# Mutating a minibinder against a Flavobacterium metallo-beta-lactamase superfamily protein

The target was a metallo-beta-lactamase superfamily protein from Flavobacterium.

Target sequence: MKNQLPKAETYLVKDTGLVKVYTLVSPGPMFANATHIIELPNELILIDGQFFAQYGQEFRQFAENLQKPITRFYVTHDHPDLYLGTGDAFADVNVYALEEIIASLAKNGPKELNEKLSQIGDLIAEKLSLPTYMQNYLIRFFYLID

Starting binder sequence: MLKKGSSKKSLKKFEKFLKKVGDKYYKLYKEGKISFDEALEKYHEEVQPKIKTEDEKDAQQVYNGKFIKKLQNAR

This is the structural model for those sequences.
């Protein structure tokens, strides 16, 4: 059997009583990608999606362990390390981004997936979940984390 | 902050550097001297400080995937 990649680490980074913010971080050799969950009283909002498929799946499992519905999934940048790992894990969730990110990913996302599949195979998800819903305001995510 | 780009010559030299470091730790792993996780960690510790541009980060992403696959296929 093949060796599995090291597991990501999870942190509770903010707790106001009404809002909790968690961060999942992939291991350093897997680029230390940070993705976040905002836990509200009745829903979860997820922020960014990871690069390797294993960590997209670990991020989904962590969200499911919180036992609240995922109502929004935000992609904050068009860099592949924030969206390539999520295609299969989050196919059922509405994905949001700023208009410029939606346009960039519609143009470049499929090509980037195909290139990475040819280069590194099953380390990458087989499908994309690209943003198709416009985010109406700029959200400064570090206010939620800091 | 990473610079955006590298010259074509500089990037090829960087890719050779990644392969050199990867081959070193692959050999140690294959010989049973370090674990799978240790090979990943030691490779990362050696290459990460050398990354100065976005092109080099992109090359690292591809090579790290190839290095992982190479380690996974060893016995």
């Amino acid at each position: 059997m093949k060796n599995q990649l090291p597991k990501a680490e999870t942190y509770l980074v903010k707790d106001t009583g009404l809002v909790k913010v968690y961060t999942l971080v992939s291991p350093g050799p897997m680029f230390a990608n940070a993705t976040h969950i905002i836990e509200l009283p009745n829903e979860l909002i997820l922020i960014d999606g990871q690069f390797f498929a294993q960590y997209g799946q670990e991020f989904r499992q962590f969200a499911e362990n919180l036992q609240k519905p995922i109502t929004r999934f935000y992609v904050t940048h068009d860099h592949p390390d924030l969206y390539l790992g999520t295609g299969d894990a989050f196919a059922d969730v509405n994905v949001y981004a700023l208009e410029e990110i939606i346009a960039s990913l519609a143009k470049n996302g499929p090509k980037e997936l195909n290139e990475k599949l040819s280069q590194i195979g099953d380390l990458i998800a087989e499908k994309l979940s690209l943003p198709t819903y416009m985010q109406n305001y700029l959200i400064r995510f570090f206010y939620l984390i800091d | 902050m990473l610079k955006k780009g590298s010259s074509k010559k500089s990037l090829k030299k960087f890719e050779k550097f990644l392969k050199k470091v990867g081959d070193k730790y692959y050999k140690l792993y294959k010989e049973g001297k370090i674990s799978f996780d240790e090979a990943l960690e030691k490779y990362h510790e050696e290459v990460q400080p050398k990354i100065k541009t976005e092109d080099e980060k992109d090359a690292q992403q591809v090579y790290n995937g190839k290095f992982i696959k190479k380690l996974q296929n060893a016995r």

All structures and outcomes described here are computed predictions, untested by experiment.

## E41M+I68F

The first variant mutated binder E41, which grazed target P29 from helix 2, and binder I68, which nestled against target L5, M30, F52 and L123 from helix 3. It underperformed the starting design by a wide margin in silico. No reliable binding mode emerged, so the starting sequence remained the working design.

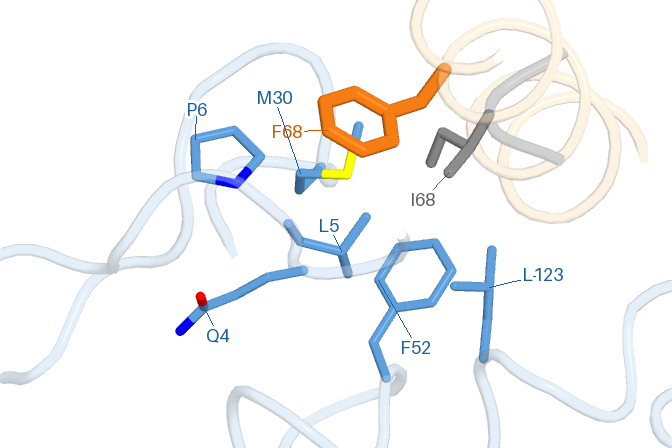
I68F near target Q4, L5, P6, M30, F52 and L123, with the old side chain gray, the new one orange and target residues blue. Throughout, dashed lines are the polar contacts of just the one model drawn; the text counts only contacts that most of the models share.

## F36Y+L40A+K69S

Binder F36 touched target N3 and L5, while binder L40 lay against target P6, P29 and M30. Binder K69 formed a salt bridge with target D122. The calculation strongly disfavored the triple mutation and could not place the binder with confidence. Lost nonpolar contact and a lost charge pair were both plausible causes.

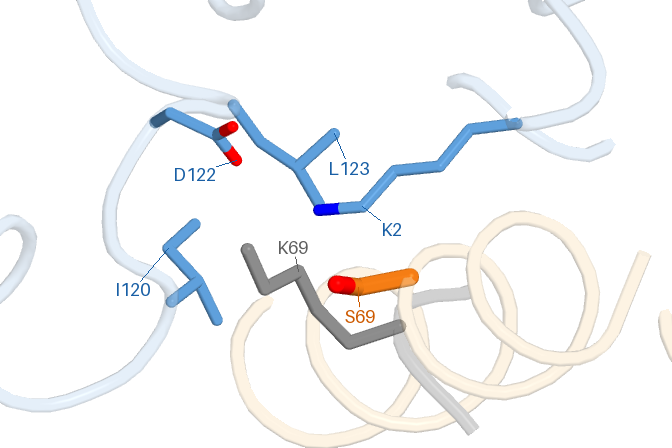
K69S, overlaid on the earlier design's pose, with target K2, I120, D122 and L123.

## K69F+N73I

Besides pairing with target D122, binder K69 touched target L123 and sat near the like charge of target K2, which binder N73 brushed. Making both positions hydrophobic underperformed severely in silico, leaving no dependable pose. Relief from charge repulsion may not have compensated for the missing salt bridge.

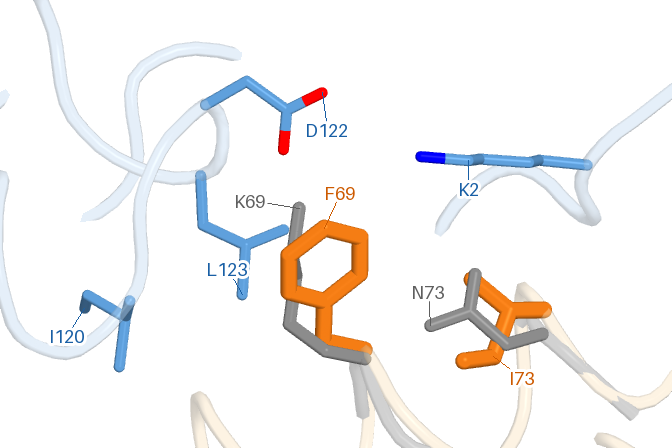
K69F+N73I, overlaid on the earlier design's pose, with target K2, I120, D122 and L123.

## E15K

This mutation reversed the charge of binder E15, a helix 1 residue without steady target contact. The variant performed about the same in silico and was not kept. Lysine made no lasting contact either, which probably explained the indifference.

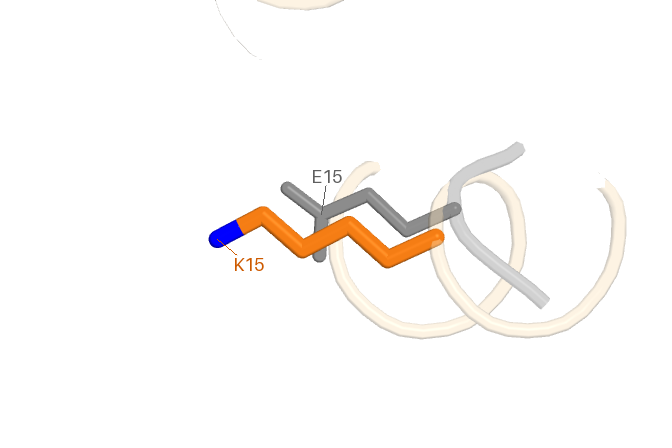
E15K, with no target residue close enough to be drawn.

## F36P+K57R

Binder F36 rested on target N3 and L5, and binder K57, in helix 3, formed a salt bridge with target D81. The pair of mutations was disfavored by the calculation. R57 kept the bridge, touched target F31 and hydrogen-bonded to target N33, but P36 held no steady contact and binder L40 lost target P6 and M30. Proline may have disturbed helix 2, outweighing any gain from arginine.

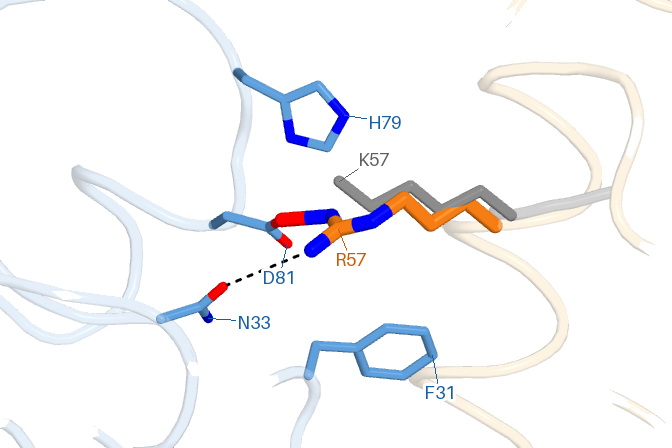
K57R with target F31, N33, H79 and D81.

## Q72L

Near the end of helix 3, binder Q72 touched target K2 and hydrogen-bonded to the backbone of target N3. Leucine here greatly underperformed in silico, and no convincing complex was predicted. Its side chain cannot form hydrogen bonds, suggesting that this polar link mattered.

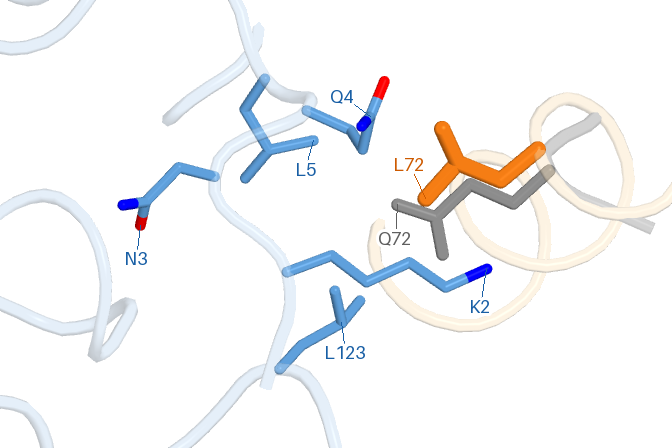
Q72L with target K2, N3, Q4, L5 and L123.

## K66L+Q72D

Binder K66 only skimmed target Q119 and I120, while binder Q72 engaged target K2 and N3. The variant outperformed the working design in silico and replaced it.

L66 settled against target I120. D72 touched target M1 and K2 and hydrogen-bonded to the K2 and N3 backbones and the N3 side chain, although binder Y29 lost its own bond to N3. The added nonpolar contact, the richer polar network or both could have produced the gain.

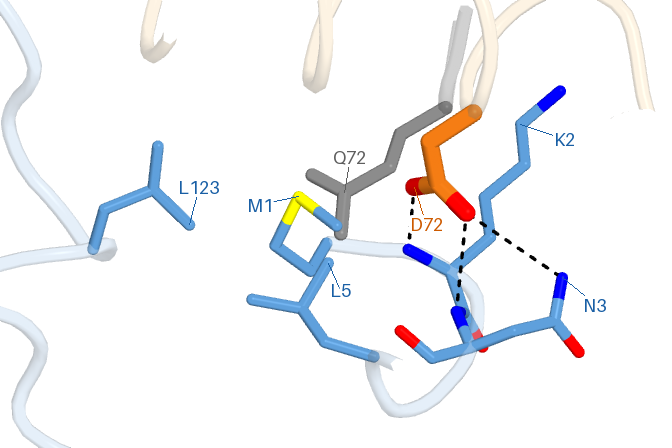
Q72D with target M1, K2, N3, L5 and L123.

## E54A

Binder E54, early in helix 3, made only glancing contact with target H79. Trimming it to alanine was strongly disfavored by the calculation. A54 had no steady partner, binder Q60 lost target F31, and binder Q61 lost target F51. The slight original contact did not explain so large an effect, which may have been indirect.

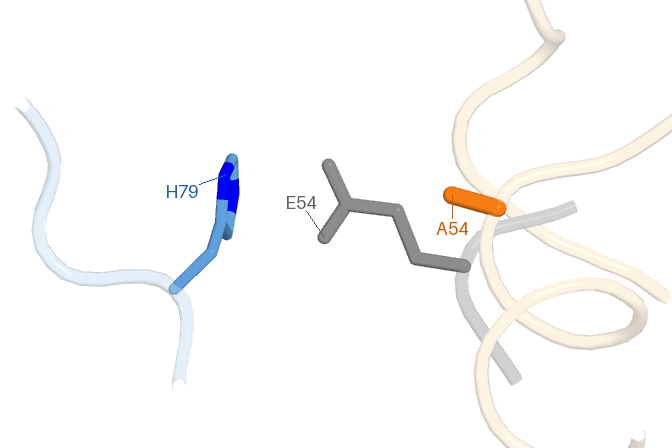
E54A with target H79.

## D72P

Proline replaced binder D72, which hydrogen-bonded to target K2 and N3. The variant underperformed heavily in silico and had no trustworthy pose. Proline lacks both a polar side chain and a backbone amide hydrogen, so it probably removed those bonds while straining the helix.

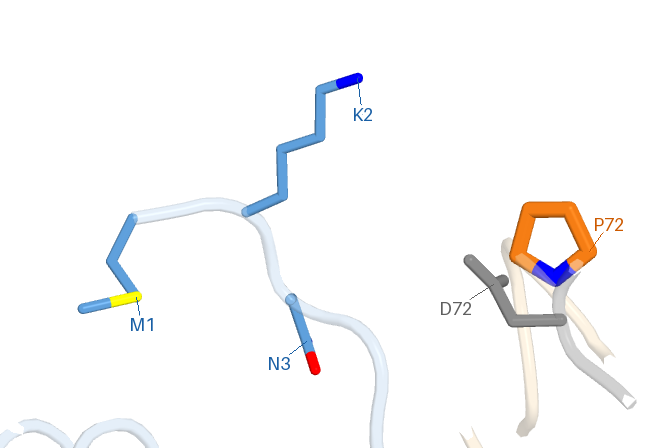
D72P with target M1, K2 and N3.

## K57H

In the working design, binder K57 now lay only loosely against target F31 and D81. The calculation favored histidine, and the mutation was carried forward. H57 pressed against both residues and hydrogen-bonded to D81. Its ring likely suited this mixed site by offering a flat surface to the phenylalanine and a hydrogen-bond donor to the carboxylate.

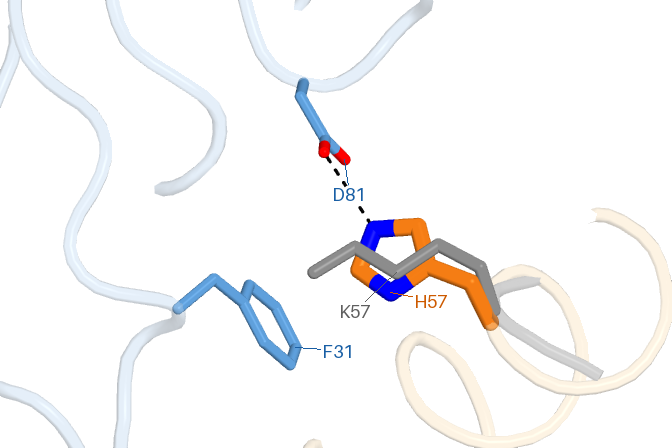
K57H with target F31 and D81.

## F36Y+H44K+D72L

Binder F36 touched target L5, and binder H44 lay against target G28 and P29, hydrogen-bonding to the G28 backbone. Binder D72 held the target's N-terminus. Together the mutations were strongly disfavored by the calculation, with no reliable placement. Leucine at 72 was a likely contributor, given the earlier Q72L result.

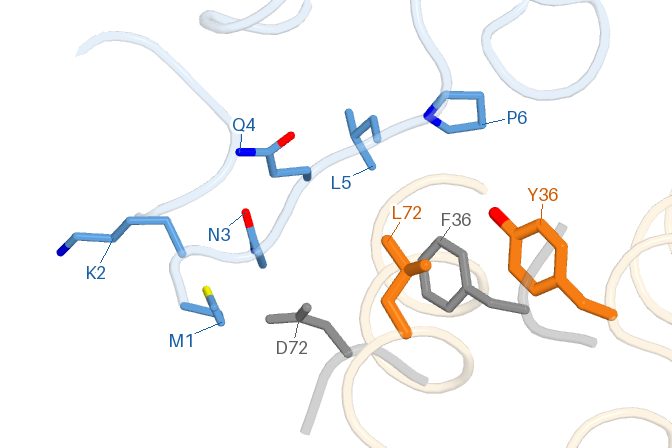
D72L+F36Y with target M1, K2, N3, Q4, L5 and P6.

## D37L+H44N

In helix 2, binder D37 grazed target P6, and binder H44 contacted target G28 and P29. This variant underperformed in silico. L37 made firmer contact with target P6, but binder L40 lost it, and N44 retained only target P29. The new leucine may merely have displaced an existing contact while the smaller asparagine covered less surface.

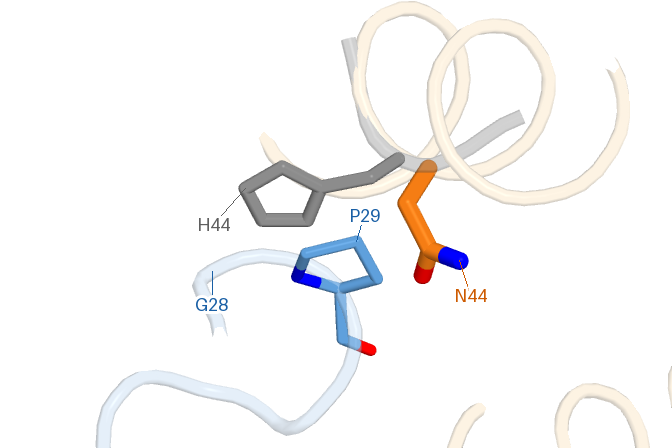
H44N with target G28 and P29.

## E54T+N64D

Binder E54 brushed target H79, while binder N64 touched target F31 and hydrogen-bonded to the backbone of target P29. The calculation disfavored the combination. T54 had no steady contact, and D64 kept F31 without the hydrogen bond. A charge beside this nonpolar surface may have been costly, though losing E54 could also have been responsible.

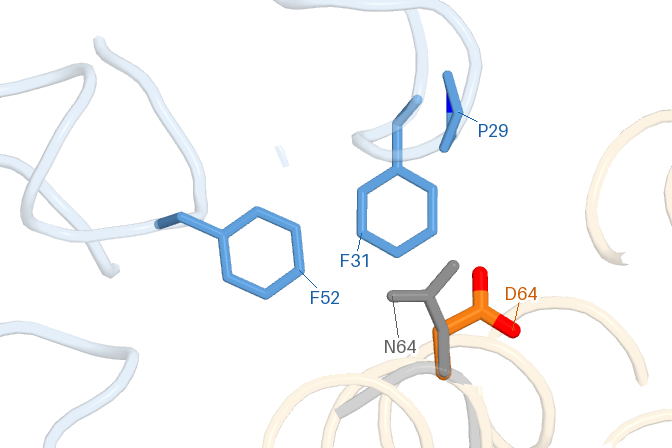
N64D with target P29, F31 and F52.

## I68F

Binder I68, here surrounded by target M1, M30, F52 and L123, was mutated alone. Phenylalanine underperformed by a large margin in silico. The ring left those partners for target N3, Q4 and L5, and binder F36 lost its contact with L5. The hydrophobic site apparently accommodated a branched aliphatic side chain better than a larger, rigid ring.

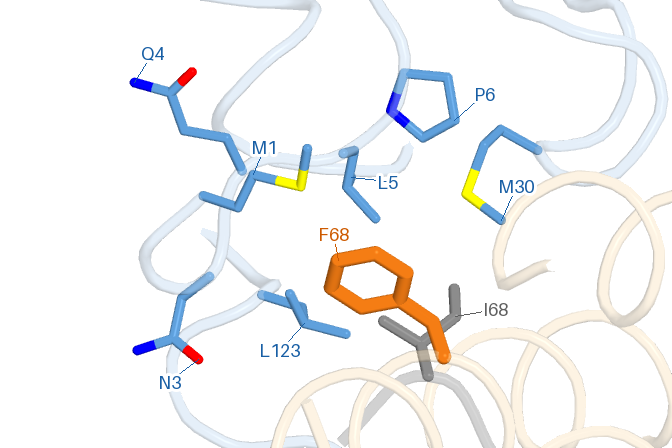
I68F with target M1, N3, Q4, L5, P6, M30 and L123.

## L40M+H44D

Binder L40 covered target P6, P29 and M30, and binder H44 met target G28 and P29. The calculation showed no real preference, so the working design stayed. M40 preserved leucine's contacts, whereas D44 kept only target P29. Methionine seemed an adequate substitute and the hydrogen bond to target G28 dispensable, unless opposing effects cancelled.

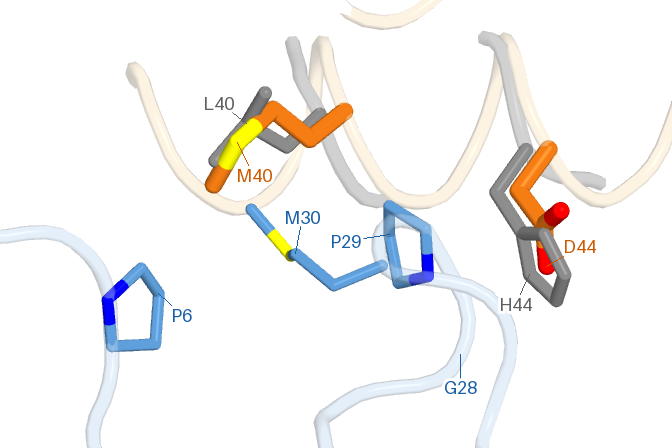
L40M+H44D with target P6, G28, P29 and M30.

## D37Y+L40S+Q61M

Binder D37 skimmed target P6, and binder L40 rested on target P6, P29 and M30. Binder Q61 touched target F31 and F51 and hydrogen-bonded to target D81. The variant was heavily disfavored by the calculation.

Y37 reached target P6 and P29, and M61 touched target F31, F51, P80 and D81. However, S40 made little contact, and neither M61 nor binder H57 hydrogen-bonded to D81. The new contacts probably could not offset these losses.

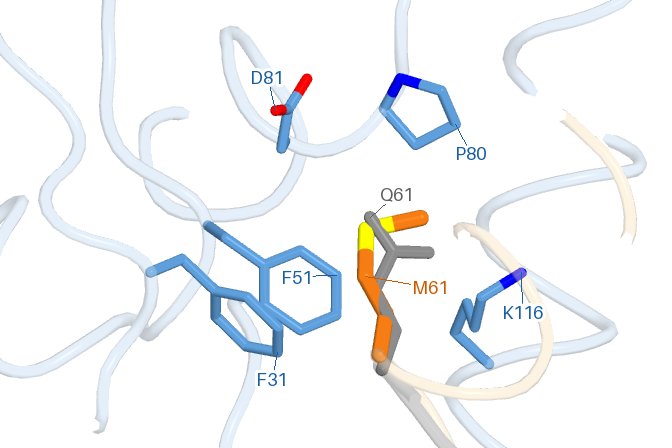
Q61M with target F31, F51, P80, D81 and K116.

## E56D+N64L+D72Q

Binder E56 had no steady partner, binder N64 touched target F31 and bonded to the target's P29 backbone, and binder D72 engaged target M1, K2 and N3. This variant outperformed the working design in silico, and all three mutations were kept.

L64 traded the hydrogen bond for contact across target M30, F31 and F52. D56 stayed off the interface, and the restored Q72 again bonded to the target's N3 backbone. Leucine's match to the hydrophobic patch was the likeliest explanation, although no variant isolated it.

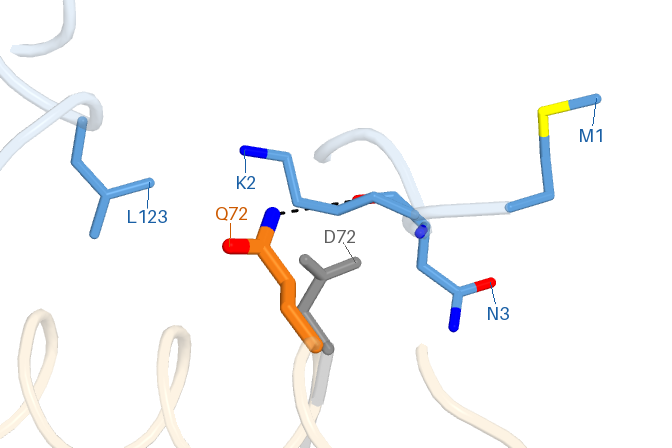
D72Q with target M1, K2, N3 and L123.

## K50F

Phenylalanine replaced binder K50, a helix 2 residue with no persistent target contact. The result was essentially neutral in silico, and the mutation was dropped. F50 found no partner either, so its added hydrophobic surface presumably went unused.

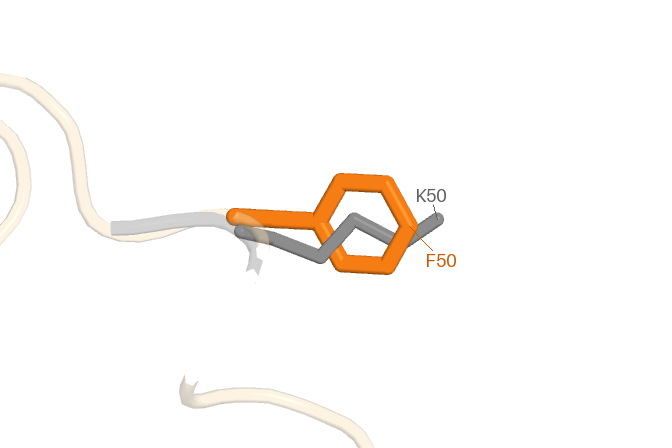
K50F, with no target residue near enough to be shown.

## F36L+L40K+Q60L

Binder F36 contacted target N3 and L5, binder L40 met target P6 and M30, and binder Q60 touched target F31. The variant underperformed sharply in silico. L60 still touched F31, but L36 and K40 had no steady contacts, and the binder shifted, bringing its Y43 and H44 against target F31. A charge at the nonpolar site of position 40 may have helped dislodge helix 2.

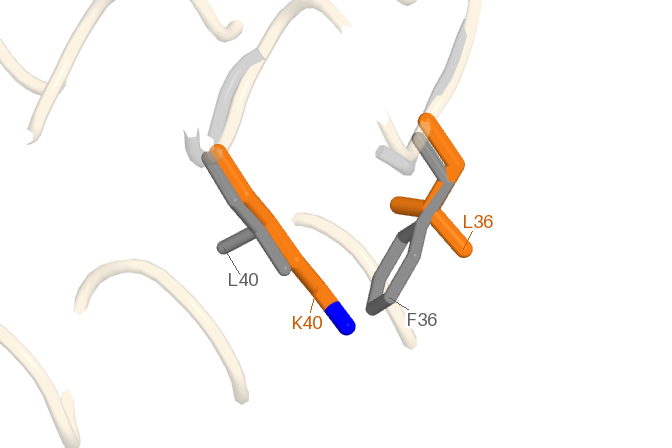
F36L+L40K, with the old binder overlaid on the new pose and no target residue close enough to be drawn.

## The final design

The best design overall was the one produced by E56D+N64L+D72Q, and it far outperformed the start in silico. Because position 72 had returned to glutamine, its net mutations were E56D+K57H+N64L+K66L. Its interface was predicted with confidence.

Final binder sequence: MLKKGSSKKSLKKFEKFLKKVGDKYYKLYKEGKISFDEALEKYHEEVQPKIKTEDDHDAQQVYLGLFIKKLQNAR

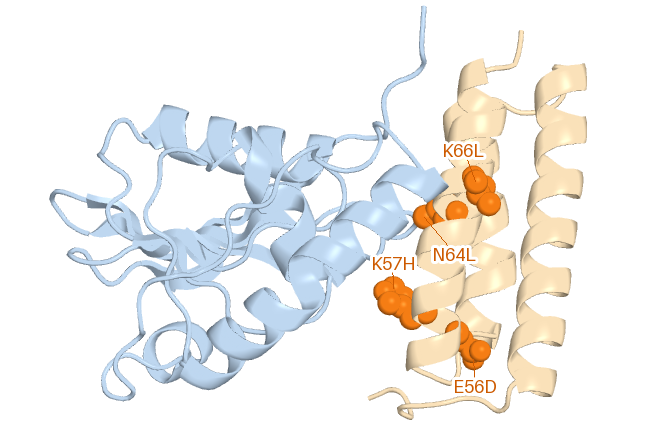
The whole final complex, with the target pale blue, the binder pale orange and side chains that differ from the start as orange spheres.

## What this target wants from a binder

The predictions favored aliphatic side chains along binder helix 3: L64 against target M30, F31 and F52, I68 against target L5, M30, F52 and L123, and L66 against target I120. Both leucines arrived with other mutations, so their individual value remained an inference. On helix 2, the favored designs retained F36 beside target N3 and L5, and L40 beside target P6 and M30, where methionine also appeared acceptable.

Around this nonpolar center, the calculation preferred polar partners. Binder H57 and Q61 hydrogen-bonded to target D81, binder K69 paired with target D122, and glutamine or aspartate at binder position 72 held the target's N-terminal backbone. Keeping binder E54 was also favored, for reasons its contacts left unclear.

The clearest binder substitutions to avoid, according to the predictions, were phenylalanine at 68, leucine or proline at 72, and alanine at 54. Combined mutations also cautioned against replacing F36 or K69, placing small or charged residues at 40, putting aspartate at 64, or giving up the hydrogen bond at 61.